The target is a DUF4166 domain-containing protein from Armatimonadota, or possibly one domain of it.

Target sequence: MEPSVFRSLLGPQLDEVGGALRRFSDVPQSAEGSLTVTHHPGRMARFFIKILKLPAAGTLLPTRIAVQSNPQREIWQRSIGRSRLRTQHRAVGTYLEERVGLFRFLHQIYVENGAMKYHQEKVFLLGIPLPHTFSPIIDATASGDEKGWELDLTVSCPRCGPICQYKGWIEPK

Starting nanobody, numbered sequentially like the target: QVQLVESGGGLVQAGGSLRLSCAASGFQSNKYRIYWYRQAPGKEREWVAAIYLEDGTAEYADSVKGRFTISRDNAKNTVYLQMNSLKPEDTAVYYCYVVDDKEYWGQGTQVTVSA

Co-folded model of the target and the binder:
């Protein structure tokens, strides 16, 4: 079968990732767990949370991931508490492209010491590139064992500092 | 349960240095990002610095870059904020902050920088 977006971008690096996350990344289908979502303090953080429609804050919110693949892209449906998010993923050159509503994100993904890492490099709104200094930058680290993985994802702005954080444990179904 | 205790605050003259400590306990691993925030009188809490405990990756607010250094000693479960070239505008209560099962704030330590 055709490789996943993760396998396409990471190649042999994905083999260094711990059990459950590696298997899920090779054949993304479904996962569940819990994430604590926090909104960092500050006026600019509140602004970005509203504009990006980031999930409501909450402790150990029930989290579900469902992925459906077609030849052109992966469709990711995530629920975190009452918040639902549908995104489209594909490989574009060396980037993971993620489309969310009117936003288009280009992420670098890589593996370091067995952990999968994401760094958002470019964001476009309505096709117009946002300047880096005022862009929402996504950084994530995922690592785990044979049962599941821990996710630590932050949204920040270079000028404004931290905006939002998701942290918790996820297992494939 | 996570507990955060700040120490090392005090009164210092402009141009001086101070080292803050955040004793952090209750973690099951080093997969946490620890933040320093500060709050001056009449102002909102603002971010100062952050460090990821596992790999030591550090980030800083523009206002403190080049003057402040965040570091960690995982064996002692402590995060440090070395503050050099202090200015009166650095006067604030300094807090450490972490997210685990929920958000946790320390009680804060006062830093006062006199002219």
């Amino acid at each position: 079968m055709e490789p996943s977006v993760f396998r396409s971008l990471l190649g042999p690096q994905l083999d260094e990732v711990g059990g459950a996350l590696r298997r899920f990344s090779d054949v993304p289908q479904s996962a569940e767990g819990s994430l604590t979502v926090t909104h960092h303090p500050g006026r600019m953080a509140r602004f970005f949370i509203k504009i990006l429609k980031l999930p409501a804050a909450g402790t150990l919110l029930p989290t579900r991931i469902a992925v459906q693949s077609n030849p052109q892209r992966e469709i990711w449906q995530r629920s975190i508490g009452r918040s639902r998010l549908r995104t489209q993923h594909r490989a574009v050159g060396t980037y993971l492209e993620e489309r969310v509503g009117l936003f288009r994100f280009l992420h670098q993904i890589y593996v370091e010491n067995g952990a999968m890492k994401y760094h958002q490099e470019k964001v476009f709104l309505l096709g117009i590139p946002l300047p880096h200094t005022f862009s929402p930058i996504i950084d994530a680290t995922a690592s785990g064992d044979e049962k599941g993985w821990e996710l630590d994802l932050t949204v920040s702005c270079p000028r404004c500092g931290p905006i939002c954080q998701y942290k918790g444990w996820i297992e494939p179904k | 349960q996570v507990q955060l205790v700040e120490s090392g605050g005090g009164l210092v003259q402009a141009g001086g240095s101070l080292r803050l400590s955040c004793a952090a306990s209750g973690f099951q691993s080093n997969k946490y990002r620890i933040y320093w925030y500060r709050q001056a009188p009449g102002k909102e809490r603002e971010w100062v610095a952050a460090i990821y405990l596992e790999d030591g990756t550090a980030e800083y607010a523009d206002s403190v870059k080049g003057r402040f250094t965040i570091s960690r000693d995982n064996a002692k479960n402590t995060v440090y904020l070395q503050m050099n070239s202090l200015k009166p505008e650095d006067t604030a209560v300094y807090y450490c902050y972490v997210v685990d099962d929920k958000e946790y704030w320390g009680q804060g330590t006062q830093v006062t920088v006199s002219a």

All structures and binding effects here are computed rather than measured.

How does the Y97M/E103M mutant fare against the starting design, our current lead? It is predicted to bind worse. In the binder's CDR3, Tyr97 rests against target His40, while Glu103 only grazes target Thr38. With methionine at both positions, the mutant cannot be placed reliably on the target. Losing the aromatic ring, the negative charge or both could be responsible.

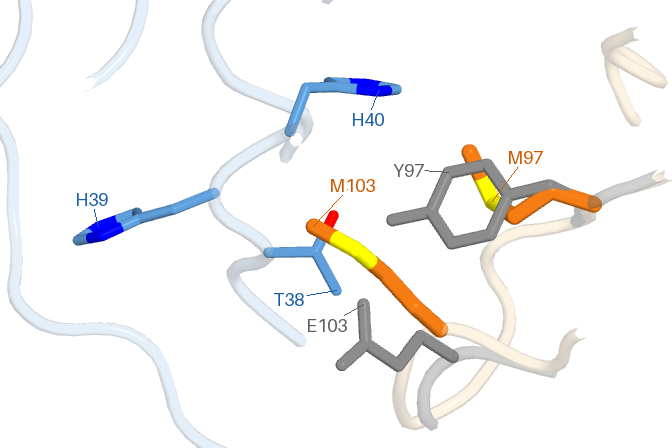
Y97M/E103M is overlaid on the earlier pose near target Thr38, His39 and His40, with old side chains gray, new ones orange and target residues blue. The close-ups each come from a single predicted structure, whose polar contacts are dashed; the text counts only contacts that most of the models share.

Does Y32L/Y35D leave binding unchanged? No, predicted binding drops sharply. In CDR1, Tyr32 lies against target Lys167, and Tyr35 contacts target His40 and Pro162 while hydrogen bonding to Gln165. The mutant has no dependable pose. Both swaps remove a ring, and aspartate brings charge to a packing site, but their effects cannot be separated.

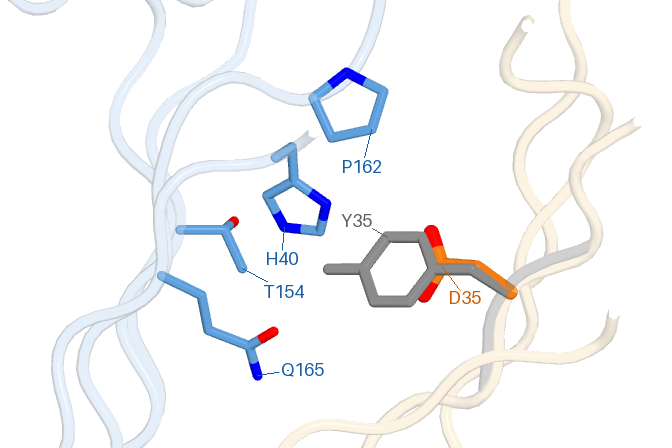
Y35D is overlaid on the earlier pose near target His40, Thr154, Pro162 and Gln165.

Would you agree that R33S makes a better binder? The prediction disagrees, rating it far worse. Arg33 in CDR1 forms a salt bridge with target Asp152 and leans on Thr154. Serine has neither its length nor its charge, which may explain why no reliable pose emerges.

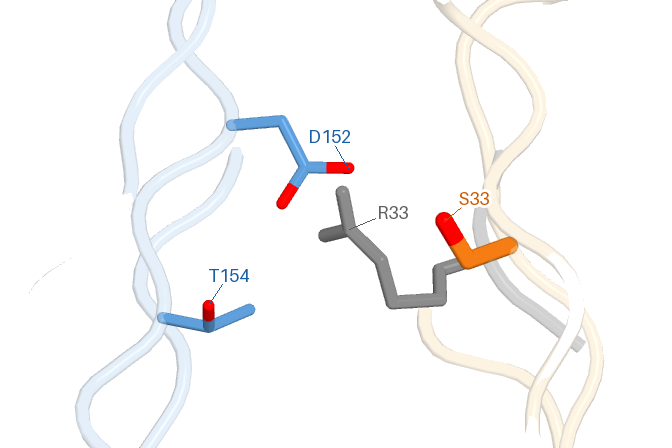
R33S is overlaid on the earlier pose near target Asp152 and Thr154.

What happens to affinity when E103H is introduced? Predicted affinity falls steeply. The binder's Glu103 only brushes target Thr38, yet histidine here leaves the binding pose uncertain. So faint a contact does not explain the loss.

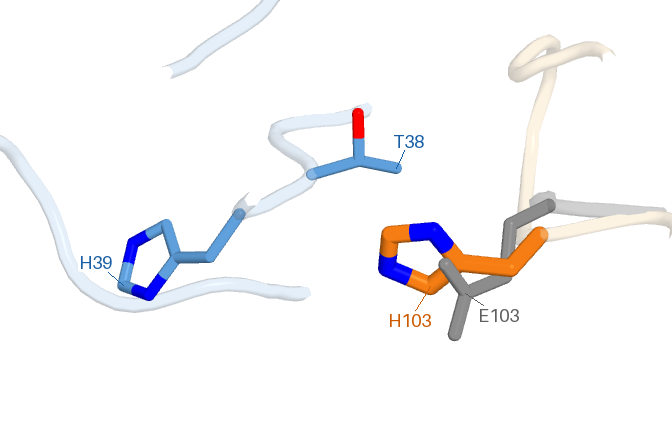
E103H is overlaid on the earlier pose near target Thr38 and His39.

How would you judge the effect of Y97F? Predicted affinity increases, and this mutant becomes the current lead. Phe97 sits against target His40 as tyrosine did, although binder Arg33 loses its packing against Thr154. The ring apparently suffices, and dropping the hydroxyl may spare the cost of burying a polar group.

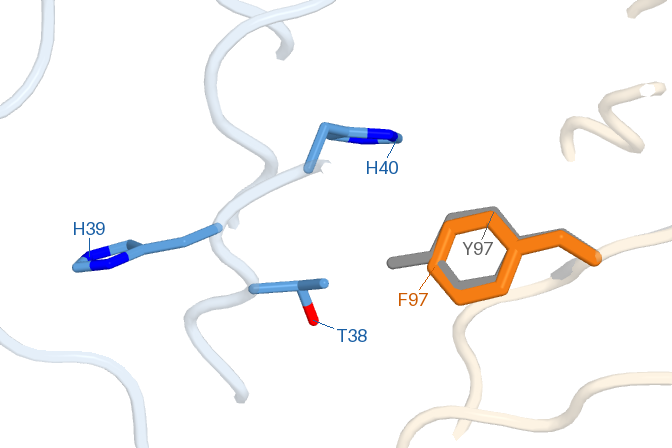
Y97F is shown with target Thr38, His39 and His40.

How does R33N compare with the current lead? It fares far worse in the prediction. By now the binder's Arg33 makes only glancing contact with target Thr154, yet asparagine, like serine, yields no trustworthy pose. Both are shorter and neutral, so arginine's reach or charge near target Asp152 may matter more than its remaining contact suggests.

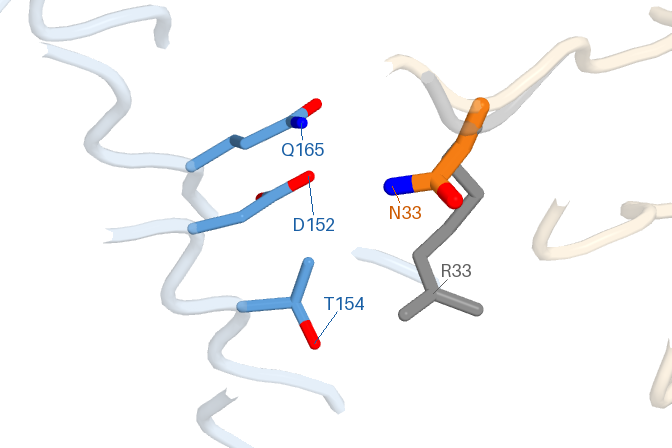
R33N is overlaid on the earlier pose near target Asp152, Thr154 and Gln165.

Is binding the same after Y35H? No, it is predicted to be much weaker. The binder's Tyr35 nestles against target His40 and Pro162, whereas the histidine mutant has no well-defined placement. Histidine is aromatic too, but its smaller, more polar ring probably covers this patch less well.

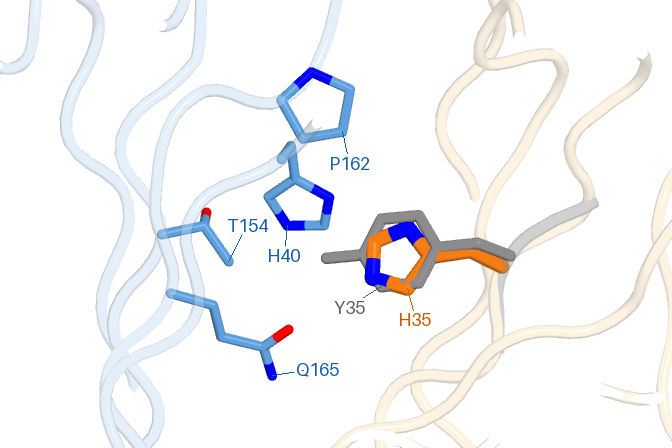
Y35H is shown with target His40, Thr154, Pro162 and Gln165.

Is it fair to call D100G an improvement? No, it is predicted to bind far worse. Asp100 in CDR3 just skims target Thr36 and Lys167, and with glycine the pose becomes unreliable. Those light contacts explain little, though glycine could loosen the loop and does remove a negative charge near the lysine.

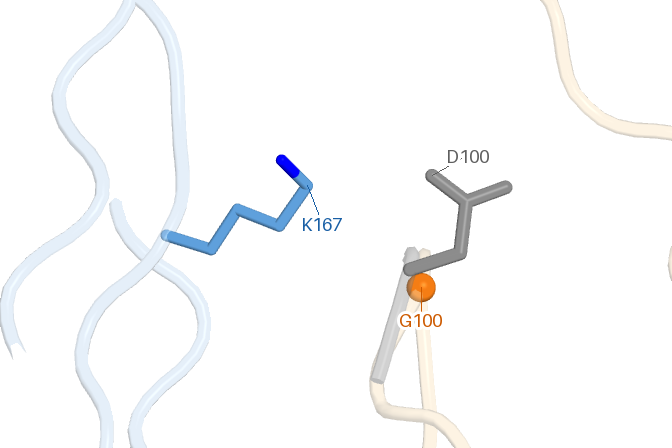
D100G is overlaid on the earlier pose near target Lys167.

Where does affinity go with V99I? It is predicted to fall. Val99 in CDR3 fits against Thr38 and Gln165 on the target's strands. Isoleucine keeps those contacts and also reaches Thr36. The added contact brings no benefit, perhaps because valine already fills the available space.

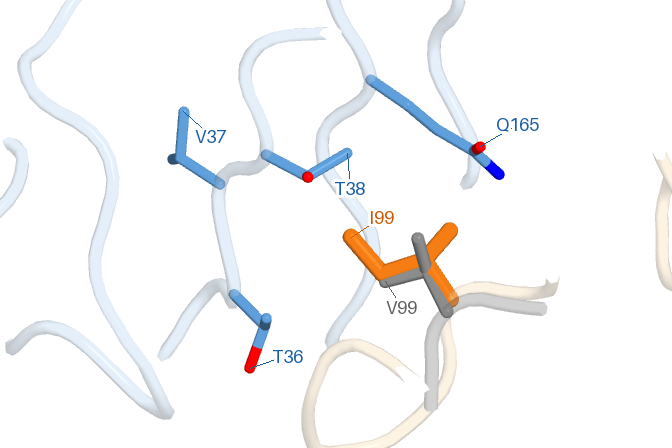
V99I is shown with target Thr36, Val37, Thr38 and Gln165.

What is your assessment of Y35L/Y52V? Predicted affinity decreases greatly. The binder gives up the Tyr35 ring against target His40 and Pro162, along with the slight touch of CDR2's Tyr52 on target Asp152, and no convincing pose remains. Position 35 is a suspect, since every mutant altering it has lost ground, but the valine may also contribute.

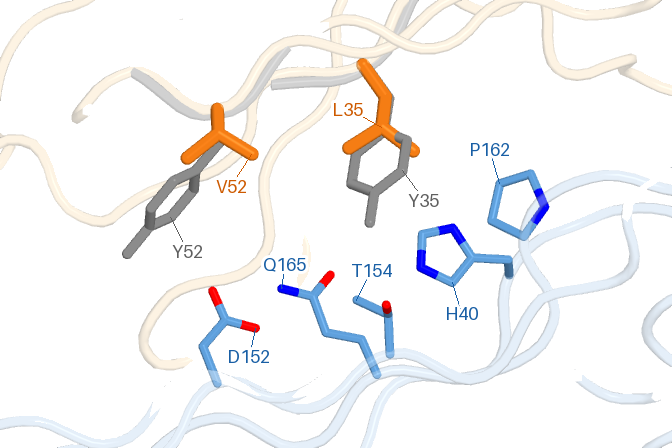
Y35L/Y52V is overlaid on the earlier pose near target His40, Asp152, Thr154, Pro162 and Gln165.

How does K31H/Y52R fare beside the current lead? It is predicted to bind far better and takes over, with Phe97 retained. In CDR1, His31 keeps the backbone hydrogen bond that Lys31 made to target Lys167 and adds a hydrogen bond to Ser143. Arg52 trades tyrosine's faint contact with target Asp152 for a place near Lys117, where like charges would normally repel. However, binder Glu54 now forms a salt bridge with that lysine. The new polar contacts may outweigh the repulsion, but neither swap can be credited alone.

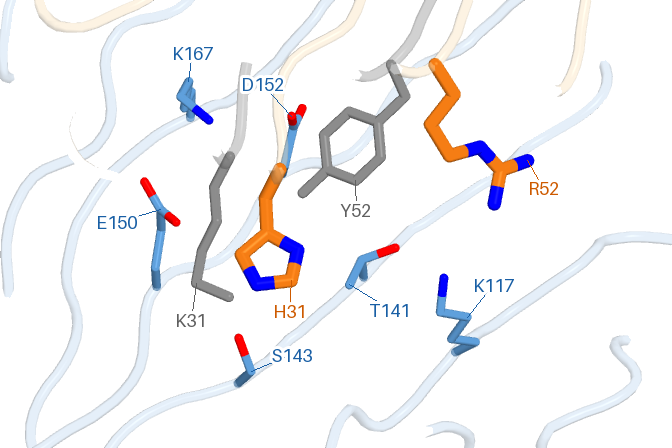
K31H/Y52R is shown with target Lys117, Thr141, Ser143, Glu150, Asp152 and Lys167.

Does S29G/D100E leave binding as it was? No, computed binding goes down. Ser29 in CDR1 lightly touched target Glu150, and glycine makes no lasting contact. Glu100 reaches farther than aspartate, lying against target Lys167 and forming a salt bridge with it, but it also approaches the negative Glu150. Binder His31 loses its hydrogen bond to Ser143. These costs may outweigh the salt bridge, though the blame cannot be assigned to either swap.

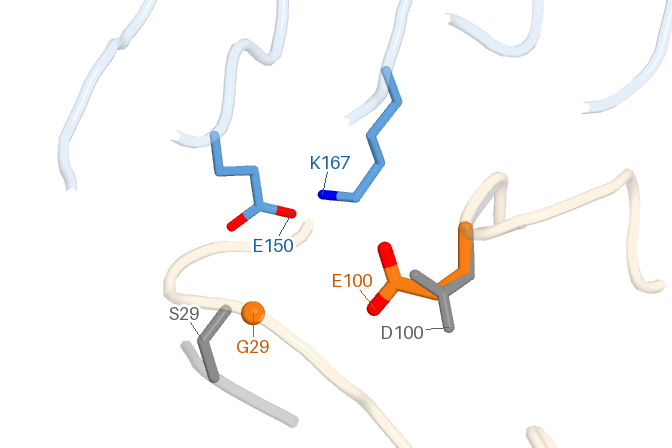
S29G/D100E is shown with target Glu150 and Lys167.

Would you accept that E54L binds better than the current lead? The prediction says it binds far worse. Leucine cannot replace the salt bridge from CDR2's Glu54 to target Lys117, and it finds no stable contact. Binder His31 again loses its bond to Ser143, while framework Arg45 settles against target Pro41. The charge pair seems worth much more than that added packing.

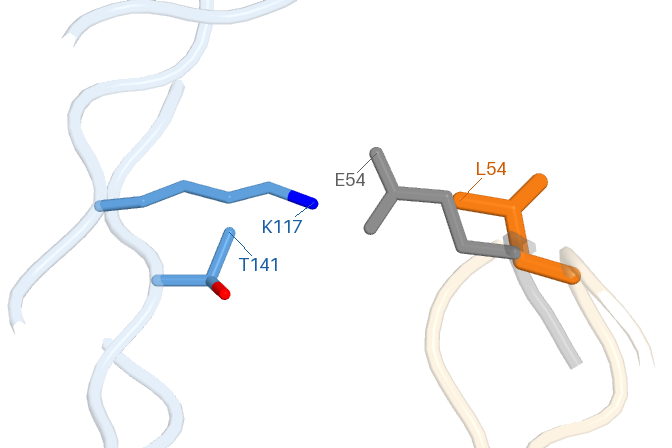
E54L is shown with target Lys117 and Thr141.

What becomes of affinity with V99H? Predicted affinity falls sharply. Histidine keeps binder Val99's contacts with target Thr38 and Gln165, hydrogen bonds to both, and extends to Thr36. The contacts alone would suggest a gain. Together with isoleucine, the result suggests that extra bulk fits poorly here, and burying a polar ring may add to the cost.

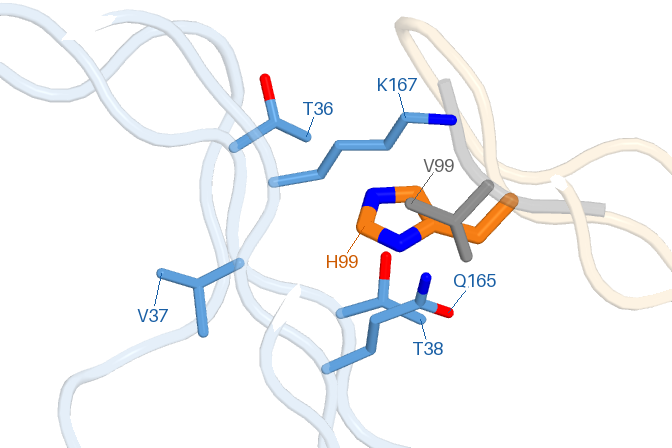
V99H is shown with target Thr36, Val37, Thr38, Gln165 and Lys167.

How would you rate the effect of E103R? Predicted affinity decreases steeply. In the current lead, Glu103 rests against target Thr38, while the arginine mutant cannot be positioned with confidence. Every replacement tried here removes the negative charge, so that charge may help, perhaps by shaping CDR3, although no salt bridge to the target accounts for it.

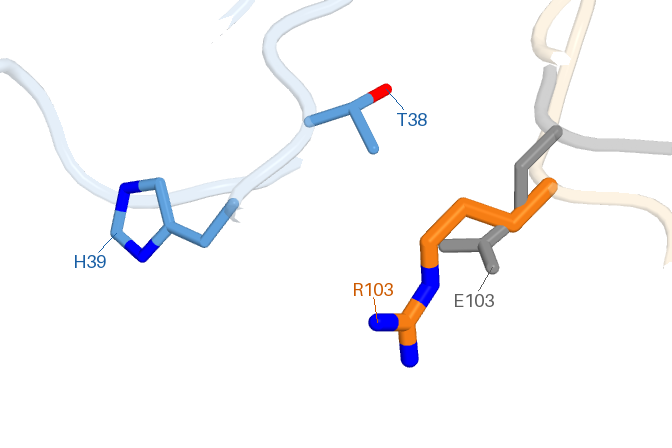
E103R is overlaid on the earlier pose near target Thr38 and His39.

How does S29Y measure up to the current lead? It is predicted to bind better and becomes the new lead. Where Ser29 only grazed target Glu150, tyrosine lies across Glu150, Lys167 and Gly168. Binder Asn30 gains hydrogen bonds to Glu150, including through the backbone, and His31 gains a backbone bond to the same residue. The broad ring probably covers unused surface and helps seat CDR1.

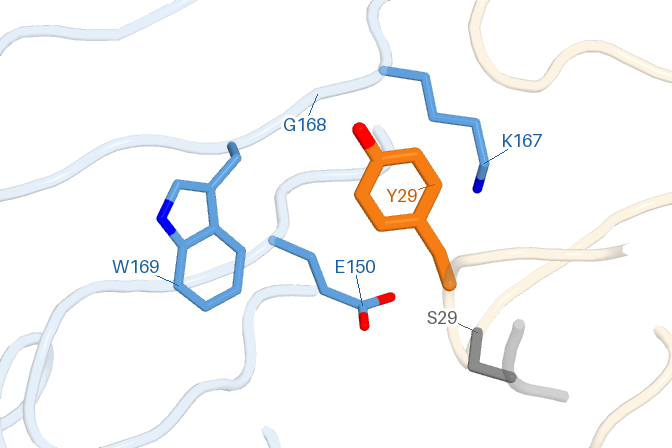
S29Y is shown with target Glu150, Lys167, Gly168 and Trp169.

The best design overall carries S29Y/K31H/Y52R/Y97F. It is predicted to bind far better than the starting nanobody, and its modelled interface is confident.

Final sequence: QVQLVESGGGLVQAGGSLRLSCAASGFQYNHYRIYWYRQAPGKEREWVAAIRLEDGTAEYADSVKGRFTISRDNAKNTVYLQMNSLKPEDTAVYYCFVVDDKEYWGQGTQVTVSA

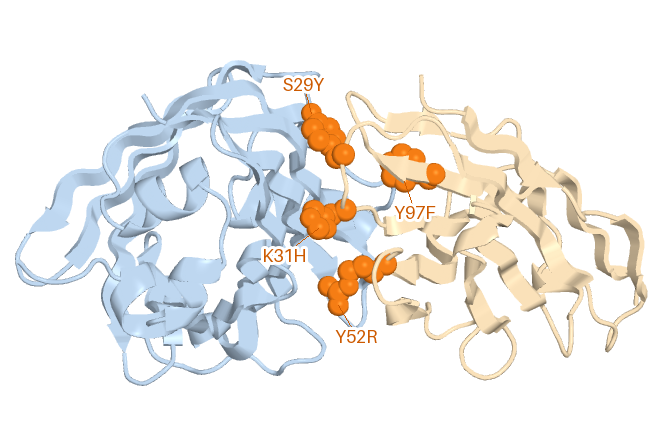
The final complex shows the target in pale blue and the binder in pale orange, with side chains that differ from the start as orange spheres.

So what does this target want from a binder? Along the strands bearing target Ser143, Glu150 and Lys167, the predictions favor a closely seated CDR1, with Tyr29 and Tyr32 supplying rings and Asn30 and His31 supplying hydrogen bonds. His31 is supported only in combination with Arg52. Around target His40 and Pro162, they favor large aromatic side chains, with tyrosine at binder position 35 and phenylalanine at 97. Against target Thr38 and Gln165, they favor a compact valine at 99.

The predictions also favor keeping the binder's Glu54 opposite target Lys117, and retaining Arg33, Asp100 and Glu103 despite their modest contacts. Other modelled contacts were never varied. Binder Tyr37, Arg45, Trp47 and Trp105 meet the target around His40, Pro41 and Pro162, Glu44 and Asp62 pair with target Arg46 and Arg159 respectively, and Asp101 makes a backbone hydrogen bond to target Thr36.

The swaps to avoid, by these predictions, are those that shrink the ring at 35, enlarge 99, or remove the charge at 33, 54, 100 or 103. A new contact does not guarantee a predicted gain, and a faint one does not make a residue safe to replace.